# Side-chain replacements in a minibinder against a bacterial transcriptional repressor

The starting design is an 82-residue minibinder that lays several strands against helices and strands of its target, a bacterial transcriptional repressor. Structures and effects alike come from computer prediction and comparison, not from measurement.

Target: MSQALQKFETFLQGTNSRITSQKKEIAELIFKTKDHFEVEDFIEIVRKKHKTISRATLYRTIKQLLDAGLIQKIRTREGKIFYEQSSSQKQHAHIICNQCGELYELKNKKMDEFIQTYCDEIDFKPEYQSLHIYGLCKKCK

Starting design: MEEIKDFDIDEEVEEEVEEKAAKIAKEIVKKKFKEKGIEVLSFEGDLLEVSNSYIYPLALIVKDKNGNKYRLDGYVKLKKKQ

Computed backbone of the complex, before any changes:
């Protein structure tokens, strides 16, 4: 059982909810999704493979993952809404071209150290972070 | 009254009414169940934003005209106007 799934189970217990086999299955599918996703596209994919899972269950589970801090919302300039896993260990920043959609990863130890130092100064324990930078790549500028 | 499960409600709202969206969703649910002789006693749920819509996954406690109580799970989808 992954640490993310254990955190989800703990969150649900704290809100007086039970983890079901369907909620575990949905969460695992989201955790296997390496990129961001749109909710409706994800639902279509899941329901083709798992015909007994209702749309209501999918929406509720996605909302519960969001509330647990295990996924986070990404809004593009054009108003599209994506979600992605919150990960403190693998993703620190994405740079996204608004014209061609090219995605670049920003990995920088000095930036991470700055963020950790500030969190330490205010006695804050960070659990995850996300940074998204939108603009135009050199081809599209 | 017959079994009520997923309720699929399609409405359009202005984006700037996000703070009102929960109220709108609850009033729509109350109205639709009232038309079937079913009283909604409680709502549990919160907003999920997706592209072009607000989704309110809702758990309801309802009472039919015979006084029988049921717990229902469903959602309301409010499509954003452009």
């Amino acid at each position: 059982m992954s640490q993310a799934l254990q955190k989800f189970e703990t969150f649900l217990q704290g809100t007086n909810s039970r983890i079901t086999s369907q909620k575990k299955e949905i969460a695992e599918l989201i955790f296997k999704t390496k990129d961001h996703f749109e909710v409706e596209d994800f639902i279509e994919i899941v329901r083709k493979k798992h015909k007994t899972i209702s749309r209501a269950t999918l929406y509720r589970t996605i909302k519960q993952l969001l509330d647990a801090g295990l996924i986070q919302k990404i809004r593009t300039r054009e108003g599209k809404i994506f979600y992605e896993q919150s990960s403190s260990q693998k993703q620190h920043a994405h740079i996204i071209c608004n014209q061609c959609g090219e995605l670049y990863e920003l990995k920088n130890k000095k930036m991470d150290e700055f963020i950790q130092t500030y969190c330490d100064e205010i006695d804050f324990k960070p659990e995850y972070q996300s940074l998204h930078i939108y603009g135009l790549c050199k081809k599209c500028k | 009254m017959e079994e009520i499960k997923d309720f699929d409600i399609d409405e359009e709202v202005e984006e700037e009414v996000e703070e009102k969206a929960a109220k709108i969703a609850k009033e729509i649910v109350k109205k639709k169940f009232k038309e079937k002789g079913i009283e909604v006693l409680s709502f549990e749920g919160d907003l999920l934003e997706v592209s072009n819509s607000y989704i309110y996954p809702l758990a309801l406690i309802v009472k039919d005209k015979n006084g029988n109580k049921y717990r229902l799970d469903g959602y309301v989808k409010l499509k954003k106007k452009q």

On binder strand 3, L48 rests against target Y59, I62, K63 and Y83, and V50 meets target V39. Between them, E49 forms salt bridges with target K73 and R75, touches I81 and makes a backbone hydrogen bond to Y83. In the adjoining loops, binder L47 hydrogen-bonds through its backbone to target K63, and S51 bonds to target E38 and the I81 backbone.

On strand 4, binder I55 and P57 flank target Y59. On strand 5, binder D73 pairs with target R60, K77 pairs with target E40, and Y75 covers target R55, A56 and Y59 while hydrogen-bonding to R55.

Each design is built on and compared with the parent, the best design up to that point.

## 1. E15Q/L48K/P57Q

This design is expected to be a much weaker binder, and it has no reliable pose. K48 would put a charge in a largely hydrophobic site beside target K63, while Q57 removes the proline ring that lay against target Y59 and R60. Either could matter more than loop position 15, which had no steady contact.

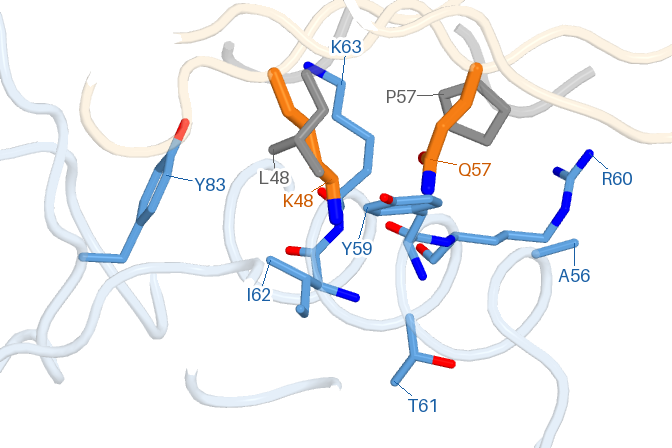
L48K and P57Q laid onto the parent's pose near target Y59, R60, I62, K63 and Y83, with old side chains gray, new ones orange and target residues blue. In every panel, a dashed line is a polar contact in that particular model; some don't hold up in repeat predictions, and the text doesn't count them.

## 2. L48I/E49Y

These neighboring replacements are predicted to destabilize the complex severely, leaving its arrangement uncertain. Isoleucine stays hydrophobic but branches closer to the backbone, which may fit poorly between target Y59 and Y83. Tyrosine lacks the charge with which E49 engaged target K73 and R75.

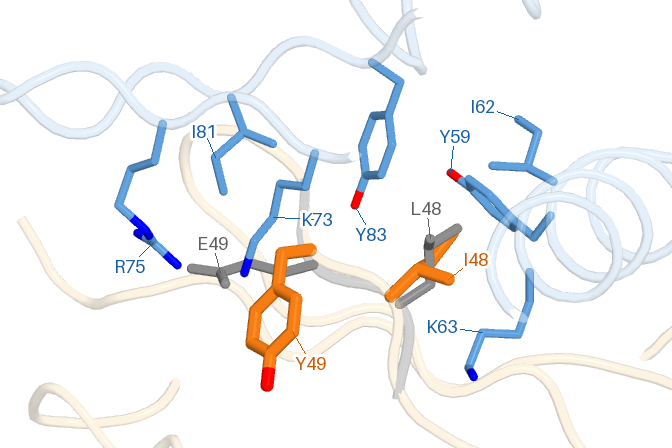
L48I and E49Y with target Y59, I62, K73, R75 and Y83.

## 3. E15R/D46I/Y75F

The combination is expected to hurt. Binder R15 stays off the interface, and I46 touches target K63 as the aspartate did, but neighboring L47 loses its backbone hydrogen bond to K63. F75 keeps the ring contacts and gives up the hydrogen bond to target R55. The loop and ring effects cannot be separated here.

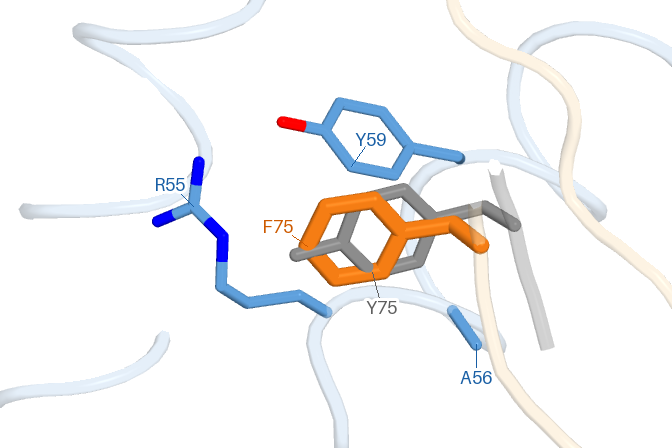
Y75F beside target R55, A56 and Y59.

## 4. V50T/I55F/A59D

Together these are predicted to diminish binding. T50 still meets target V39, though with a more polar surface, and D59 only grazes target R60, as alanine did. The larger F55 reaches target E40 as well as Y59, and binder K77 loses its salt bridge to E40, possibly through crowding.

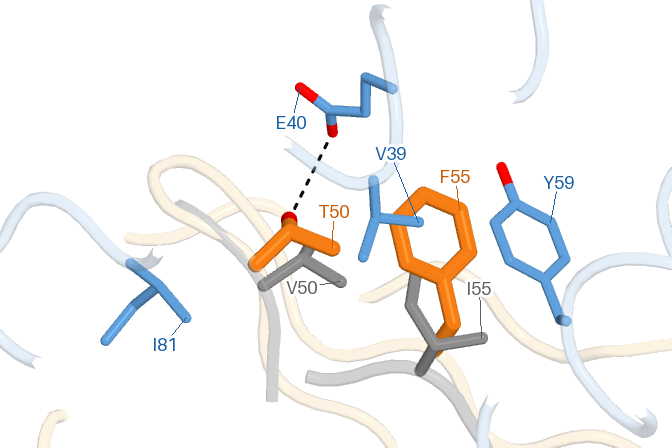
V50T and I55F near target V39, E40 and Y59.

## 5. E44V/L48D

A far weaker binder is expected, and no dependable pose emerges. Binder position 44 had no steady contact, so L48D is the likelier cause. A short, charged aspartate is costly to bury and cannot cover target Y59, I62 and Y83 as leucine does.

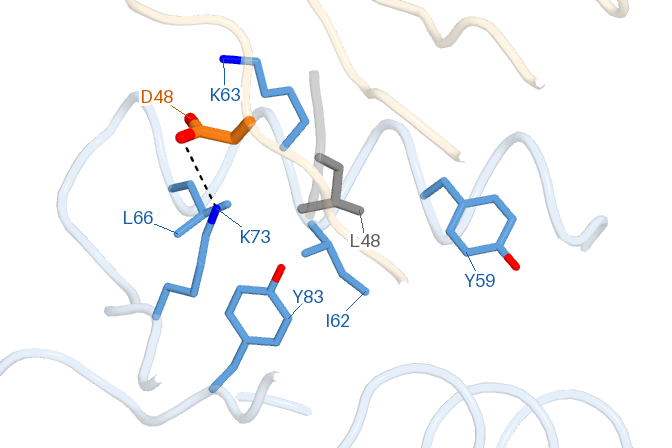
L48D among target Y59, I62, K63 and Y83.

## 6. E49D/S51W

This pair is predicted to destabilize the complex. D49 preserves the glutamate's contacts, including the salt bridges. W51 leans against target E38, G79 and K80 but forfeits the serine's hydrogen bonds, which suggests that bulk is a poor substitute for them.

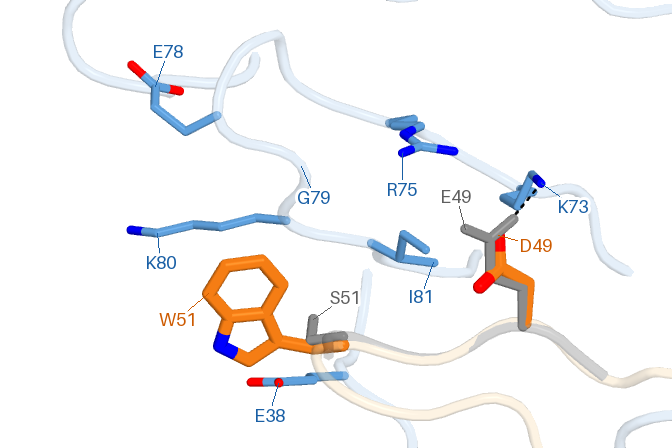
E49D and S51W with target E38, K73, R75, G79, K80 and I81.

## 7. A59I/K77R

This design is expected to be a stronger binder and becomes the parent. On strand 4, I59 settles against target R60, which alanine scarcely reached. R77 keeps the salt bridge to target E40 and adds a hydrogen bond to target Y59, although it remains near the like-charged R55. Added packing and the broader bonding reach of arginine may both contribute.

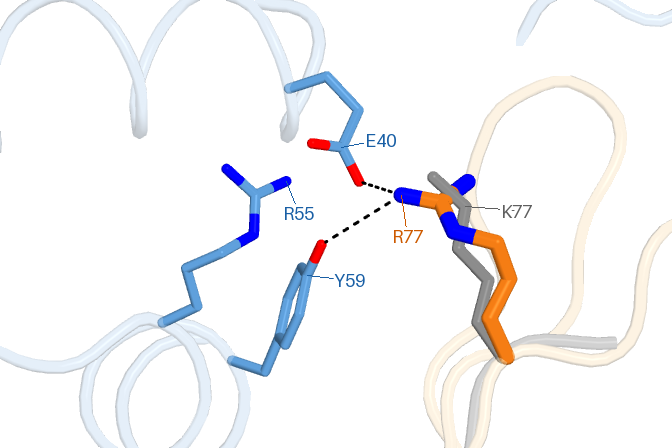
K77R with target E40, R55 and Y59.

## 8. E3M/V50W

The replacements are predicted to diminish binding sharply, and the binder cannot be placed with confidence. Its position 3 had no steady contact. Tryptophan is probably too large for the space valine occupies against target V39.

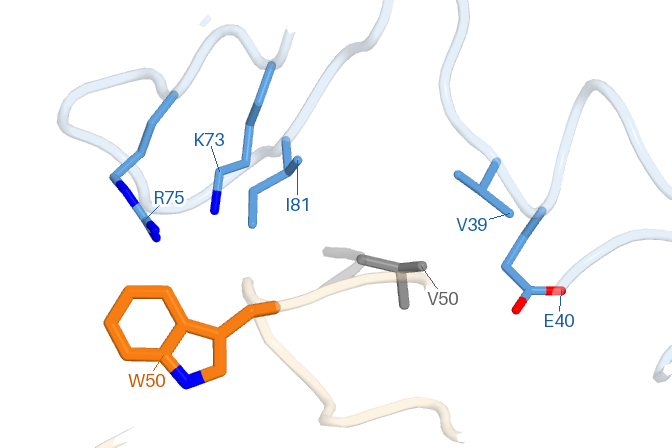
V50W laid onto the parent's pose near target V39, E40 and I81.

## 9. E3S/I55H/Y75G

This set is expected to hurt badly and yields no reliable pose. Glycine removes the ring that covered target R55, A56 and Y59, and it may also loosen strand 5. Histidine makes another neighbor of target Y59 more polar, so the design plausibly undermines that patch from both positions.

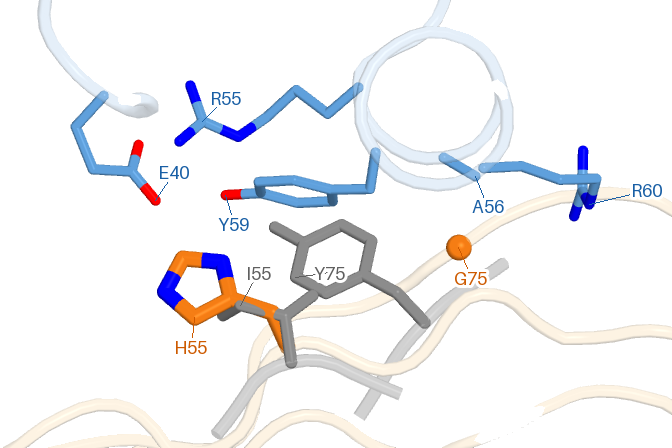
Y75G and I55H laid onto the parent's pose near target R55, A56 and Y59.

## 10. I55K/D73S

A large destabilization of the complex is predicted. K55 stays against target Y59 and forms a salt bridge with E40, but binder R77 loses its bonds to both, as though displaced. Meanwhile S73 gives up the salt bridge to target R60. The new ion pair appears not to offset these losses.

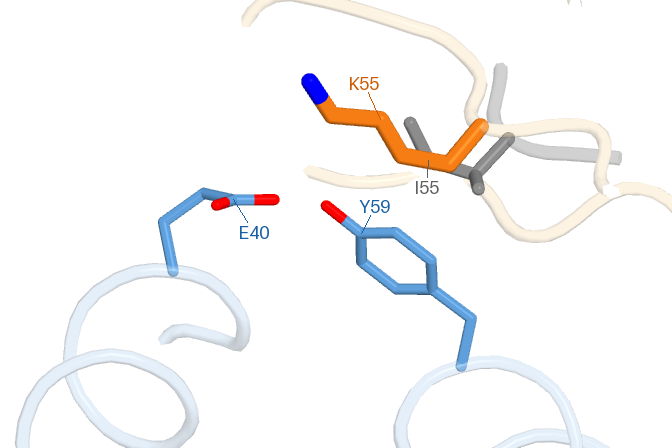
I55K beside target E40 and Y59.

## 11. L48M/S51K/I55K

The result is expected to be a much weaker binder, with no trustworthy pose. Flexible methionine replaces a leucine that, in this parent, also reaches target V39. K51 removes the serine hydroxyl, and K55 again places a charge beside target Y59. Any of these could contribute.

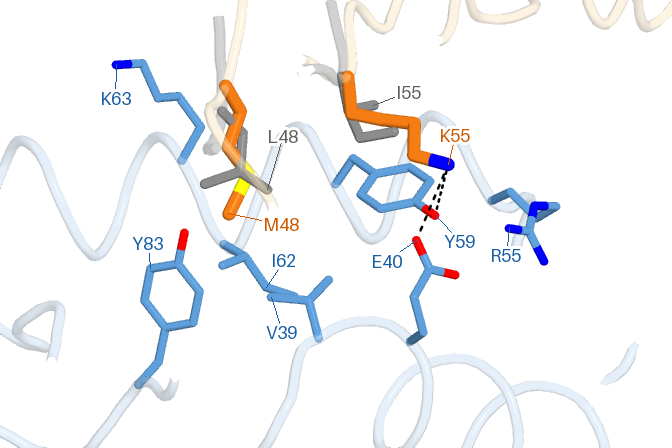
L48M and I55K near target V39, E40, Y59, I62 and Y83.

## 12. E3V/E49N

This pair is predicted to diminish binding. V3 makes no steady contact. N49 retains the I81 contact and the backbone bond to target Y83, but loses the salt bridges to K73 and R75, which points to the value of the negative charge. Elsewhere, binder L48 slips from target V39 and L58 gains a backbone hydrogen bond to target R60.

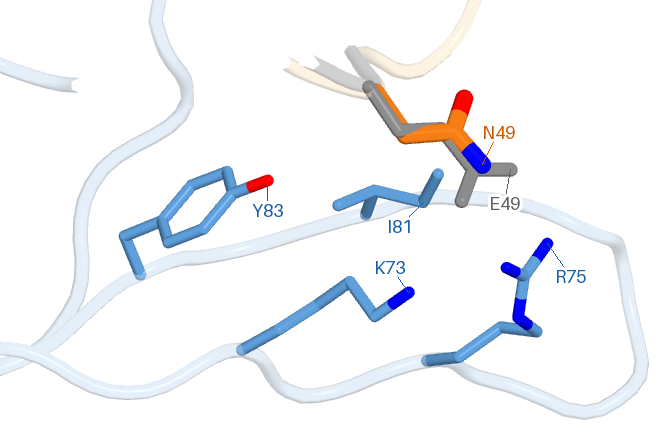
E49N with target K73, R75, I81 and Y83.

## 13. E18K/V50L/I59A

These replacements are expected to hurt. In the parent, E18 on binder helix 1 pairs with target K73, whereas K18 brings a positive charge close to K73 and R75. A59 surrenders most of the contact with target R60. L50 extends to target E40, while binder L48 loses touch with V39. Repulsion and poorer packing are both plausible causes.

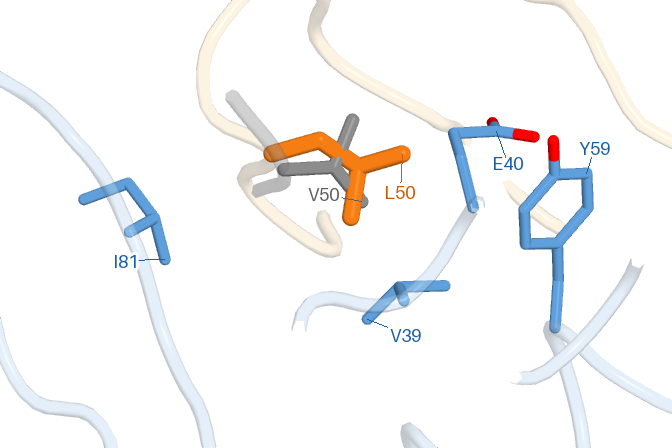
V50L near target V39 and E40.

## 14. D46E/E49V/G74A

The complex is predicted to be strongly destabilized, and its pose is unresolved. Valine cannot pair with target K73 and R75. A74 adds a methyl group where glycine lay just within reach of target A56 and R60, and E46 keeps a negative charge near target D67. Losing the charge at 49 is a likely contributor.

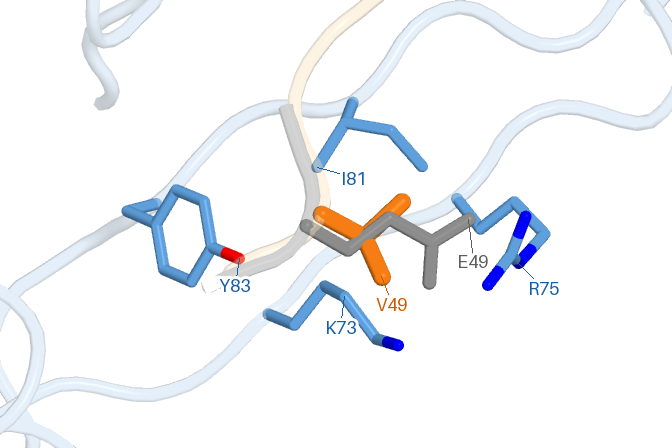
E49V facing target K73, R75, I81 and Y83.

## 15. S51A/D73E/Y75F

A steep drop in binding is predicted. A51 loses the hydrogen bonds to target E38 and I81, and binder L48 leaves target V39. E73 keeps the salt bridge to target R60, and F75 matches the tyrosine, which in this parent already lacks its bond to target R55. The missing serine hydroxyl is the clearest suspect, though it is not tested alone.

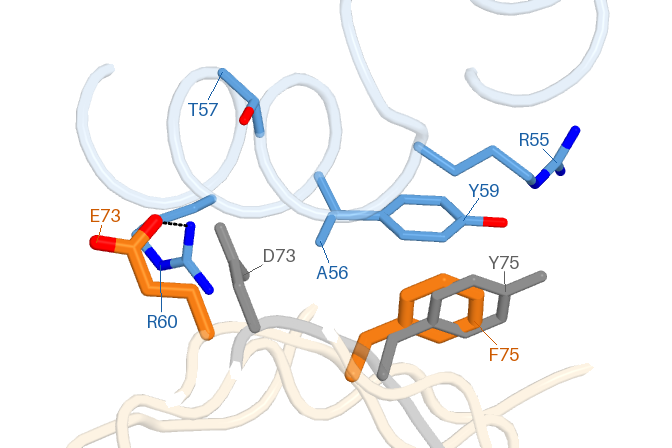
Y75F and D73E with target R55, A56, Y59 and R60.

## 16. D8E/D46G/Y75F

This combination is predicted to boost binding and is carried forward as the parent. E8, on binder strand 1, just reaches target R55. G46 gives up most contact with target K63 but removes a negative charge near target D67, which may relieve repulsion. F75 keeps the ring contacts, so the tyrosine hydroxyl appears dispensable. No single replacement can take the credit.

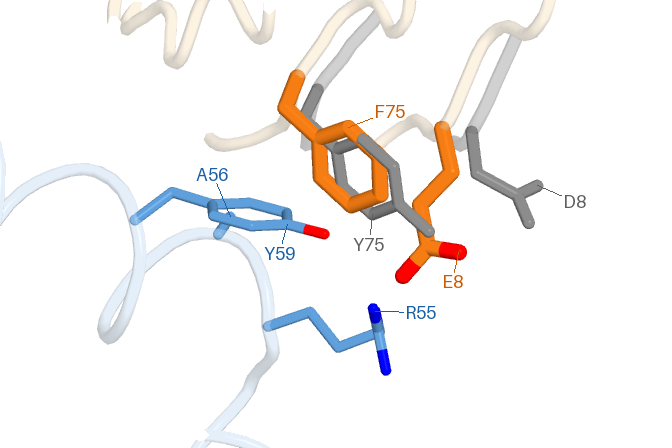
Y75F and D8E near target R55, A56 and Y59.

## 17. E49D/L58A

Predicted binding is essentially unchanged, and the parent is kept. D49 again preserves the glutamate's contacts, suggesting that either acid can serve, and A58 loses only a marginal contact with target R60. Binder L48 also leaves target K63, and S51 loses its bond to target E38; the contacts do not explain why this costs so little.

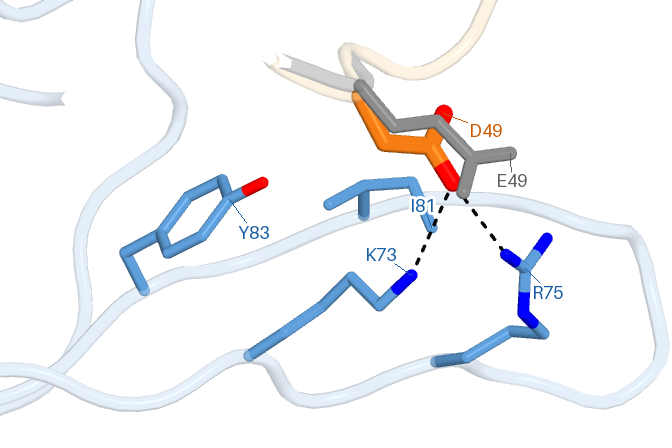
E49D with target K73, R75, I81 and Y83.

## 18. E49F/F75L

This design is expected to be a far weaker binder. F49 retains only the backbone bond to target Y83, losing the salt bridges and the I81 contact, and binder L48 leaves target V39. L75 still touches target R55, A56 and Y59, though without a flat ring. The lost charge probably matters, as in the other uncharged replacements at 49.

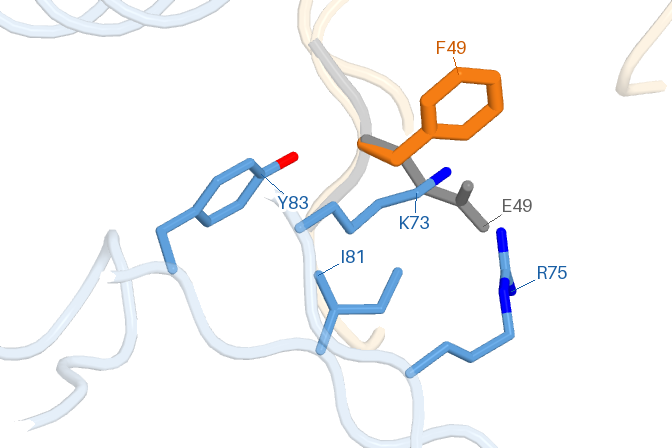
E49F beside target K73, R75, I81 and Y83.

## Final design and target preferences

Design 16 is the best overall and carries D8E/D46G/A59I/Y75F/K77R. It is expected to be a much stronger binder than the starting design, and its interface is predicted with confidence.

Final design: MEEIKDFEIDEEVEEEVEEKAAKIAKEIVKKKFKEKGIEVLSFEGGLLEVSNSYIYPLILIVKDKNGNKYRLDGFVRLKKKQ

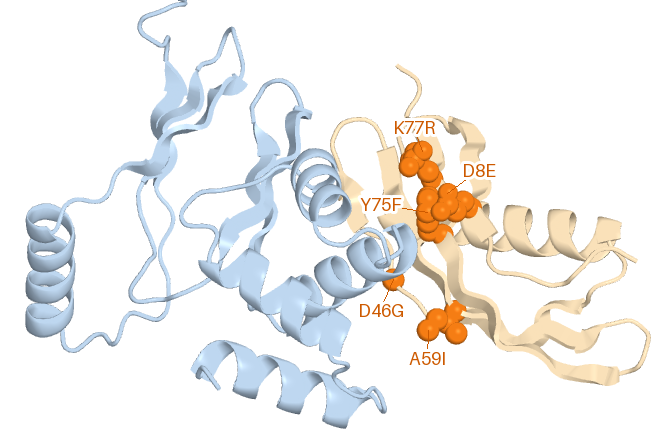
The final complex, with the target pale blue, the binder pale orange and side chains that differ from the start as orange spheres.

The predictions favor a hydrophobic center around target Y59, supplied by binder L48, I55, P57 and an aromatic ring at 75, with a compact V50 against target V39. Every design that replaces L48 fares far worse, even with isoleucine or methionine, although each also carries other changes.

Around this center, the predictions favor acids facing the target's basic residues: glutamate or aspartate at binder 49 and glutamate at 18 for target K73 and R75, and aspartate at 73 for target R60. Serine at 51 supplies hydrogen bonds from the loop. The favored designs also place I59 against target R60 and R77 in a hydrogen bond with target Y59; in the final model, R77 no longer pairs with E40. Glycine at 46 avoids a like charge near target D67.

The predictions argue against charge at binder 48 or 55, bulk at 50 or 51, an uncharged residue at 49, a positive one at 18, and loss of the ring at 75. Because all replacements are tested in combination, these position-by-position preferences remain inferences.